# Side-chain substitutions in a minibinder for a polyketide cyclase

The binder covers a surface of polyketide cyclase where a helix lies beside the edge of a beta sheet. This surface offers nonpolar side chains, scattered charges and exposed backbone groups.

Target sequence: MSQKLENATNLYMEGIRDGFAREAVTKYTGRRYTQHSTGVRNGIEGFVEFFEPFLERCKDRDIRIVRAVVDGQYVFVSAFQDINKGEAKWVTTDLFDTDSNDKIIEHWDVIAAYDTEPDSETDQVSGPSHPSTSEGTEDNKERVREFLCDVMVLGQSDKLYKYLEKSPVSHQASDVKSFESYIGCYDQVFKIIGQGDMVVAYSRVFEGNQEIARFDVFRLEAGLIKEIWVNQEPVPPKHEWVNGGKF

Starting binder, a 67-residue miniprotein: MELTREELRAFLAKHADHPIVRRIASSMVKNRPPAARPVRAFRQPDGTLVFYDPDGNRFELSENLRD

Predicted complex (target, then binder):
Amino acid sequence: MSQKLENATNLYMEGIRDGFAREAVTKYTGRRYTQHSTGVRNGIEGFVEFFEPFLERCKDRDIRIVRAVVDGQYVFVSAFQDINKGEAKWVTTDLFDTDSNDKIIEHWDVIAAYDTEPDSETDQVSGPSHPSTSEGTEDNKERVREFLCDVMVLGQSDKLYKYLEKSPVSHQASDVKSFESYIGCYDQVFKIIGQGDMVVAYSRVFEGNQEIARFDVFRLEAGLIKEIWVNQEPVPPKHEWVNGGKF
Amino acid sequence: MELTREELRAFLAKHADHPIVRRIASSMVKNRPPAARPVRAFRQPDGTLVFYDPDGNRFELSENLRD
């Protein structure tokens, strides 16, 4: 297991699930901790300020790591969280940047309610937890970059099936629209990371005037996207931010 | 006058094969540190569109790509 993945995982398992917020954020972050979760101030004190009241309010905290992708200095983690025995269920997706000592220095997230169609065979957390191969990382990242550029940013809908299987397996909340509904709606893709056959993208997307922060995870086979995981949330109004914003 | 986001997207989609448009779109899809500015475009009185990509690079295109 990568030390970066261990540090990112333990920040949340020790700091949030187990309730040792100050100890964990002090141990696992570096000389800075720049925060993009808009309700949390930068730094160790911002993390503690947010999570100590959360820990008092939310005594039962079950967190399961569902998927992870490690690429150089970046770690992506998705998790299912069950808070106060079902009072709140969330899917969290987190991207961490690290320093040369594998300490976390910057964090982006999307948090969405766990929500599934009654008859669906998939939900936001179903499907493979791990890349099925370590090979092809850079080729898969380039395929996803091309797809996002040509189809999702530029709106070239006639190229969709150059990149996407006709009936890909989708893992998303029930209120998230089909992927085709977002063609041409991607405003900027900030990060693309990959590990083997899995590629993660973090993007600003617009539904009309609604600004959305979105993680996509793609699983590829022979240059085609076969499976997609989506986690997205509206970006809160700027007056609510206590840091530099979601991106 | 600055283009709305909808006008910008329509122009980029219409001219998606133009080399400058492809360079602008490529800059919108990069593994980047935190200079996360949106693409902005401004219509000039002479019919020129001026684009600024997320890195601040400036591009000019005629609104009428006739020649």

All structures and outcomes here are computed predictions of the interface, not measurements. Each step is made on the current lead, the best design so far, and compared with it.

1. Is the V29E variant predicted to bind more weakly or more strongly than the starting design? Far more weakly, the prediction says. The binder's loop residue Val29 nestles against the target's Arg145, Leu148, Cys149, Val153 and Val189. With glutamate there, no reliable binding arrangement emerges, probably because burying a charge in this largely nonpolar site is costly.

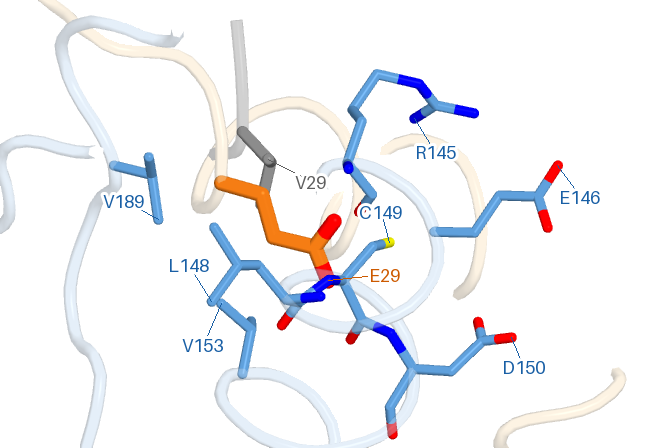
V29E laid onto the earlier design's pose near target Arg145, Leu148, Cys149, Val153 and Val189, with the old side chain gray, the new one orange and target residues blue. The close-ups each come from a single predicted structure, whose polar contacts are dashed; the text follows the consensus of the predictions, so the two can differ.

2. Does M28I weaken the modelled interaction? No, predicted binding is essentially unaffected, and the lead stays. In the binder's second helix, isoleucine keeps methionine's contact with target Val153 and its backbone hydrogen bond to Val189, although binder Lys30 loses its own bond to Val189. One nonpolar side chain seems able to replace the other.

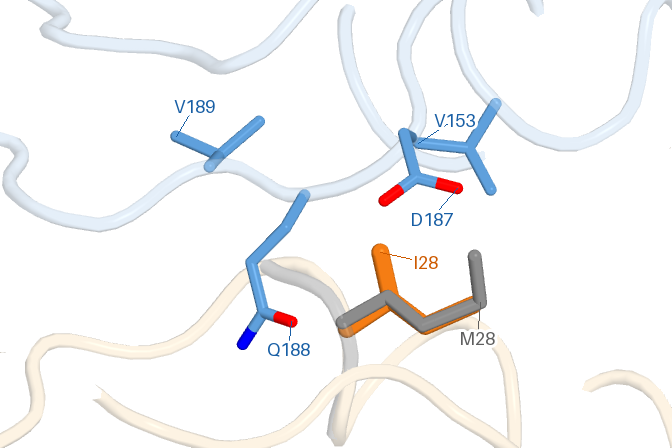
M28I beside target Val153, Asp187, Gln188 and Val189.

3. Is the variant with S26R and R37P expected to gain or lose affinity? It is predicted to gain, and becomes the current lead. In the second helix, Ser26 only grazes the target, whereas arginine forms a salt bridge with target Glu142 and rests on Cys149, despite the nearby positive Arg145. Binder loop position 37 just brushes target Gln188 before and after, and binder Ala36 loses contact with target Phe190. The salt bridge is a plausible contributor, but neither substitution is tested alone.

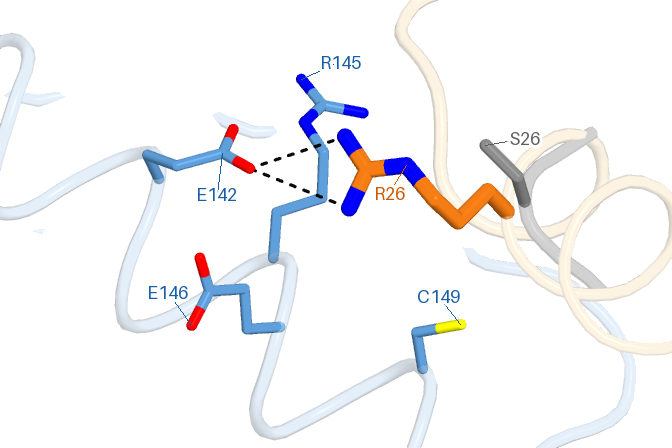
S26R with target Glu142, Arg145, Glu146 and Cys149.

4. Where does the variant with K30P and R32H stand relative to the current lead? Far behind in predicted binding. The binder's Lys30 and Arg32 pair their loop backbone with the target's strand at Val189 and Phe190, and the variant cannot be placed with confidence. Proline lacks an amide hydrogen and restricts the backbone, which could spoil the pairing, though histidine may contribute too.

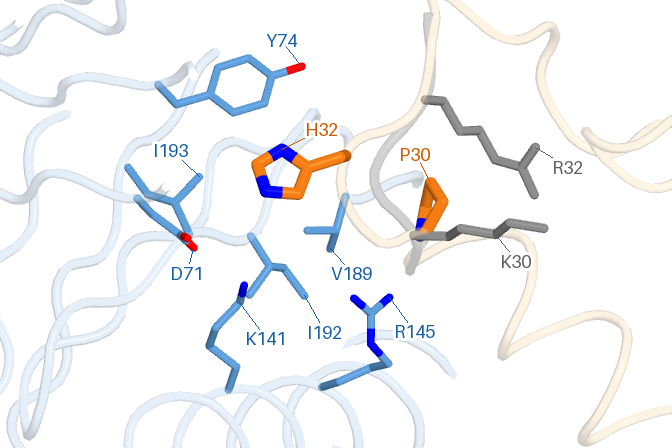
K30P and R32H laid onto the earlier design's pose near target Arg145, Val189 and Ile192.

5. Would N31I make computed binding weaker or stronger? Much weaker, by prediction. In the same binder loop, Asn31 lies against target Lys191 and hydrogen-bonds to the backbone of Ile192. Isoleucine's side chain cannot make that bond, which may be why the model finds no convincing complex.

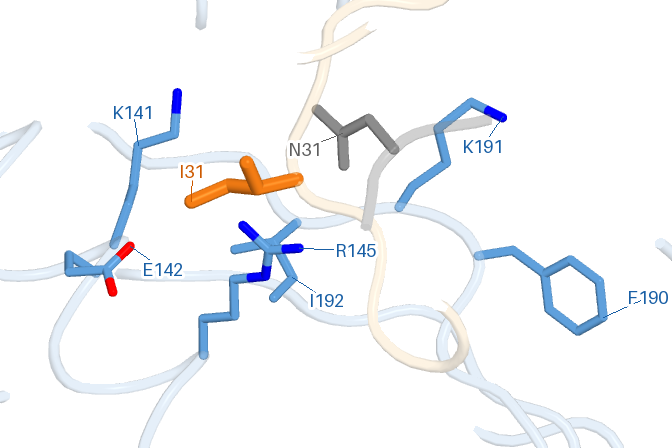
N31I near target Phe190, Lys191 and Ile192.

6. Is A35G predicted to weaken the interaction? No, the modelled interaction tightens greatly, and this variant becomes the lead. The binder's Ala35 has no steady target contact, and glycine only skims target Phe247, so contacts do not explain the gain. Glycine may allow the loop a more comfortable shape.

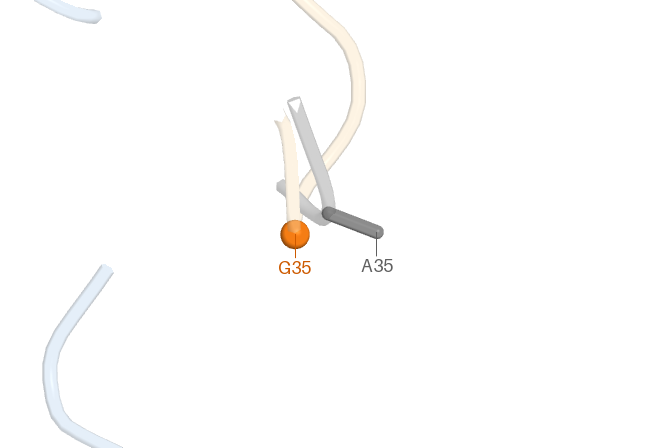
A35G, with no target residue close enough to draw.

7. Is A16E expected to raise or lower affinity? It is predicted to lower it sharply. Ala16, in a binder loop, sits against target Leu154 and Gln156. Glutamate gains a hydrogen bond to Gln156 and a salt bridge with Lys159 but leaves Leu154, while binder Arg9 loses its bonds to the target backbone at Gly184 and Tyr186. The new polar contacts apparently cannot make up for disturbing a close fit.

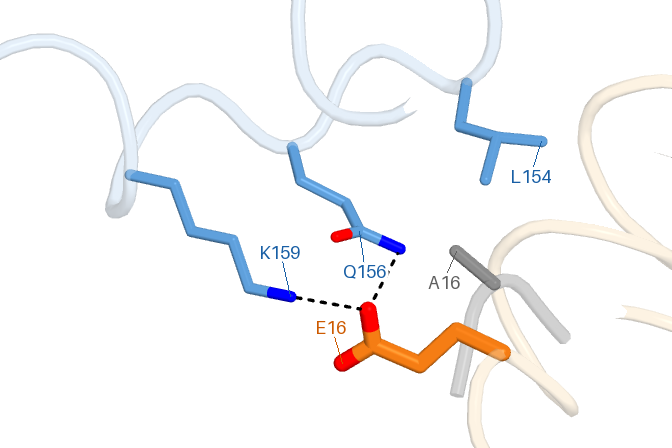
A16E with target Leu154, Gln156 and Lys159.

8. How does R5D compare with the current lead? Its predicted binding falls far behind. Arg5, in the binder's first helix, lies on target Phe206 and hydrogen-bonds to the backbone of Gly208. Aspartate still touches Phe206 and pairs with target Arg204, but loses the Gly208 bond and sits near the negative Asp187. Repulsion may contribute, and binder Arg9 again loses both bonds to the target backbone.

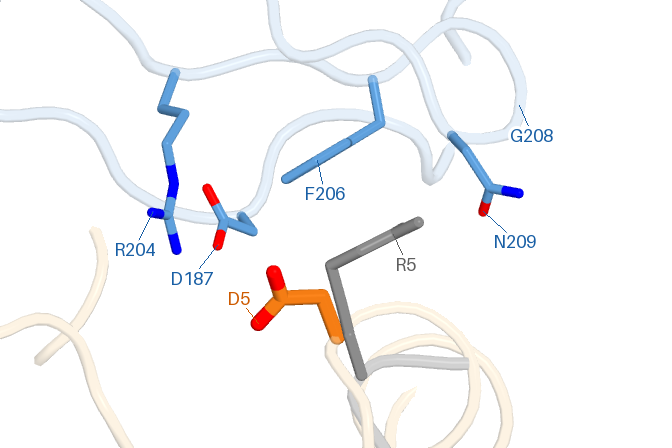
R5D among target Asp187, Arg204, Phe206 and Gly208.

9. Is the variant with N31F and P34F predicted to bind more weakly or more strongly? Far more weakly, most likely. In the binder's loop, Phe31 touches target Tyr74 and Lys191 but lacks asparagine's bond to Ile192. Phe34 trades proline's contacts with target His36 and Glu106 for one with Trp108. The lost bond fits step 5, but either substitution could be responsible.

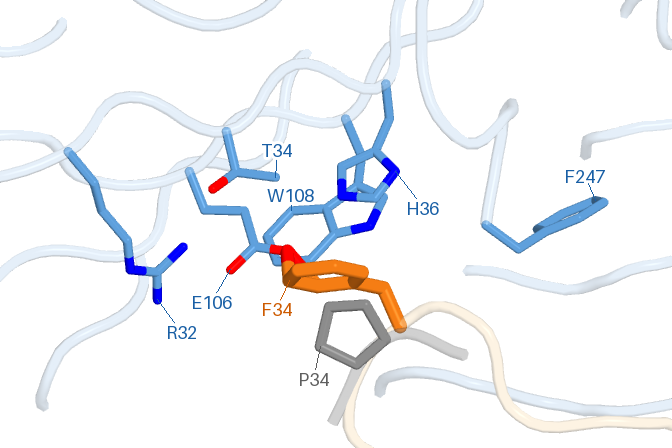
P34F near target His36, Glu106 and Trp108.

10. Does A25L weaken the modelled interaction? Yes, it is predicted to. Both residues, in the binder's second helix, touch target Leu154. With leucine, however, binder Ala16 loses that same partner and binder Arg9 loses target Cys185 and Tyr186. The larger side chain probably crowds its neighbors away from the surface.

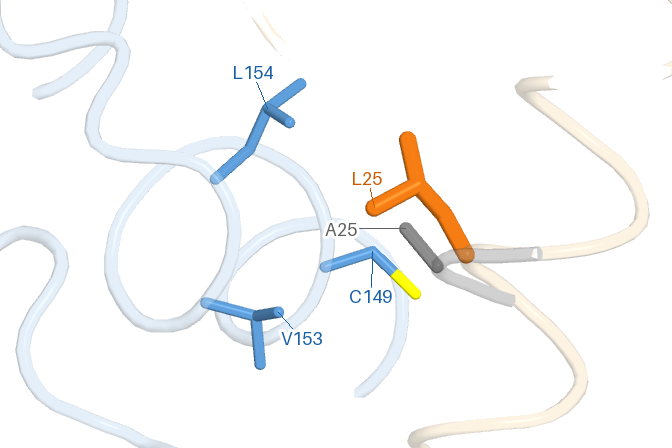
A25L beside target Cys149, Val153 and Leu154.

11. Is the variant with R22L and M28E expected to gain or lose affinity? A large loss is predicted, and no dependable pose is found. In the second helix, leucine cannot supply Arg22's salt bridge to target Asp150 or its hydrogen bond to Gln156. Glutamate puts a charge where Met28 meets target Val153. Either could be damaging, and this step cannot separate them.

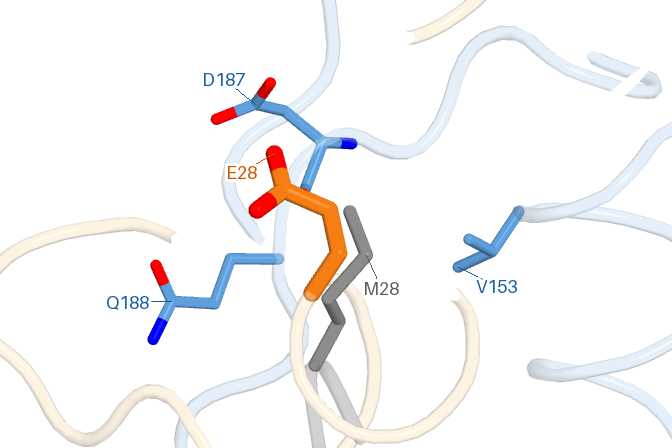
M28E laid onto the earlier design's pose near target Val153, Asp187 and Gln188.

12. Where does M28D stand against the current lead? Far behind in computed binding. Aspartate keeps the backbone bond to target Val189 but leaves Val153 for Gln188, and contacts along the binder's first helix shift. Since isoleucine is tolerated here, the position appears to need nonpolar contact with Val153.

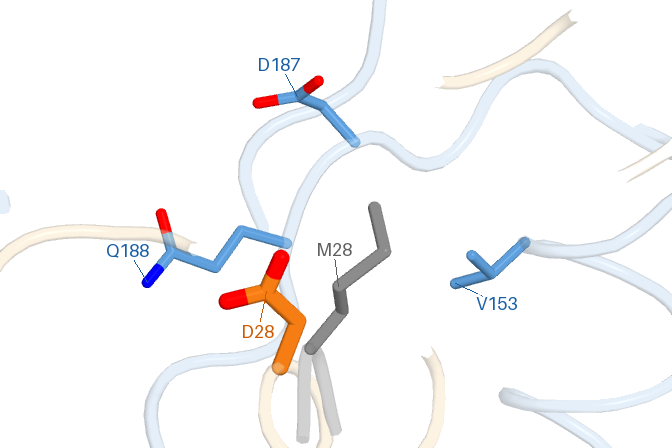
M28D with target Val153, Asp187 and Gln188.

13. Would R5W with N31E make predicted binding weaker or stronger? Much weaker, according to the model. The binder's Trp5 spreads over target Cys185, Tyr186, Asp187 and Phe206 but loses arginine's bond to Gly208. Its Glu31 gains a salt bridge with target Arg145 but loses the Ile192 bond. Those two hydrogen bonds may be worth more than the new contacts, though their shares are unknown.

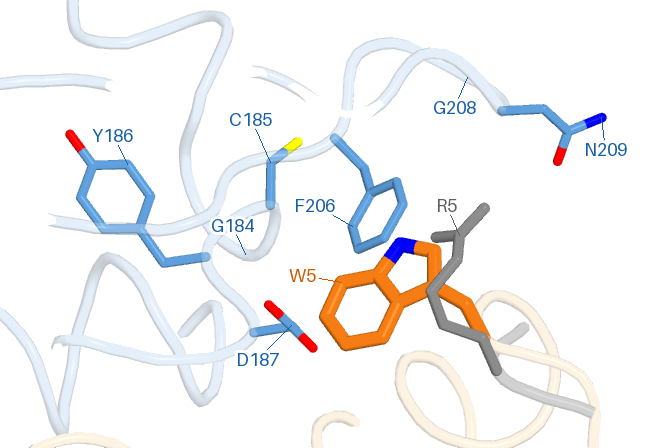
R5W near target Cys185, Tyr186, Asp187, Phe206 and Gly208.

14. Does L8A weaken the computed interaction? No, predicted binding improves, and the variant becomes the lead. Neither residue, in the binder's first helix, steadily touches the target. Nearby, binder Arg5 gains a salt bridge with target Asp187, while binder Arg9 leaves target Gly184 and Cys185 and bonds to the backbone of Val153. The smaller side chain may let the helix settle differently.

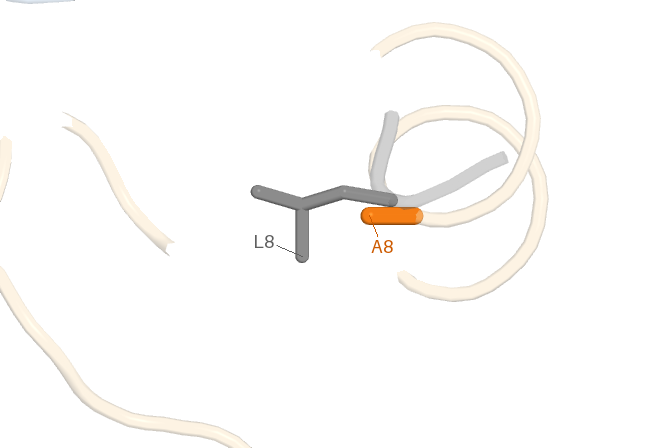
L8A, with no target residue near enough to show.

15. Is K30L expected to raise or lower affinity? The prediction is a steep drop. Leucine keeps the binder loop's backbone bond to target Val189, so the local contacts offer little explanation. Farther away, binder Arg5 exchanges its salt bridge with target Asp187 for a bond to Gly208, suggesting a shifted fit.

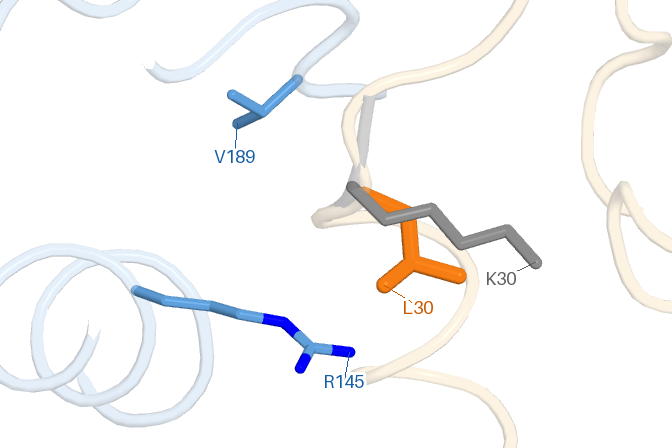
K30L near target Arg145 and Val189.

16. How does the variant with R26T and N31F compare with the current lead? It trails far behind in predicted binding. The binder's Thr26 hardly reaches target Cys149 and loses arginine's contacts with Glu142 and Arg145. Its Phe31 again meets target Tyr74 and Lys191 without the Ile192 bond. Both positions give up polar contacts, so neither can take the blame alone.

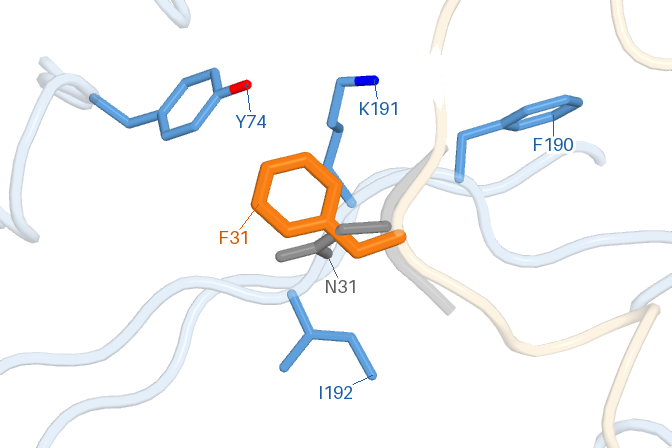
N31F with target Tyr74, Phe190, Lys191 and Ile192.

17. Would K30S make predicted binding weaker or stronger? Weaker, most likely. Serine makes only glancing contact and loses the backbone bond to target Val189, while binder Arg26 loses contact with target Cys149. Because leucine keeps the Val189 bond and still fares badly, lysine probably contributes something the contacts do not show.

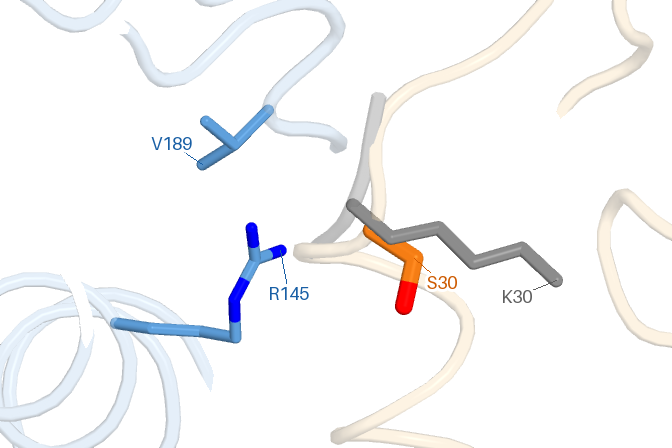
K30S beside target Arg145 and Val189.

The best design overall is the lead from step 14, which carries L8A, S26R, A35G and R37P. It is predicted to bind far better than the starting design, with a confidently modelled interface.

Final sequence: MELTREEARAFLAKHADHPIVRRIARSMVKNRPPGAPPVRAFRQPDGTLVFYDPDGNRFELSENLRD

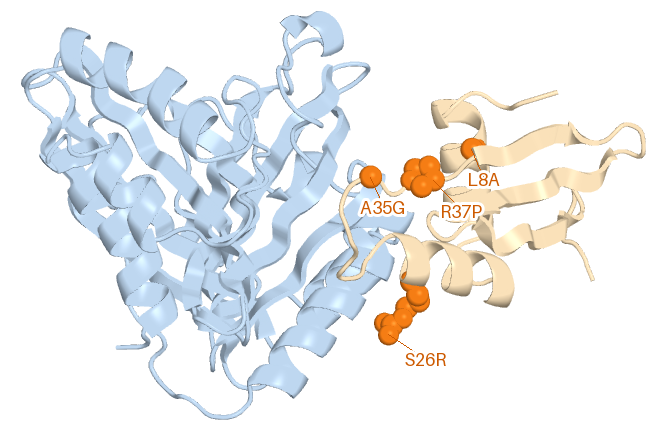
The final complex, with the target pale blue, the binder pale orange and side chains that differ from the start as orange spheres.

The predictions favor a binder with a nonpolar center: Val29 in the site lined by target Leu148, Cys149 and Val189, and methionine or isoleucine at 28 against target Val153. Small alanines at binder positions 16 and 25 suit target Leu154. Beside this center, the binder's loop should pair with the target strand, keeping Lys30, Arg32 and the bond from Asn31 to target Ile192.

Around the rim, the favored design places arginines at 5 and 9 by target Asp187, at 22 by Asp150 and at 26 by Glu142, although only Arg5 is tested alone. Away from direct contact, the predictions prefer the small Ala8 and Gly35. They disfavor acidic residues at binder positions 5, 16, 28 and 29, extra bulk at 25, and replacement of Lys30 or Asn31, even where a substitution adds a salt bridge.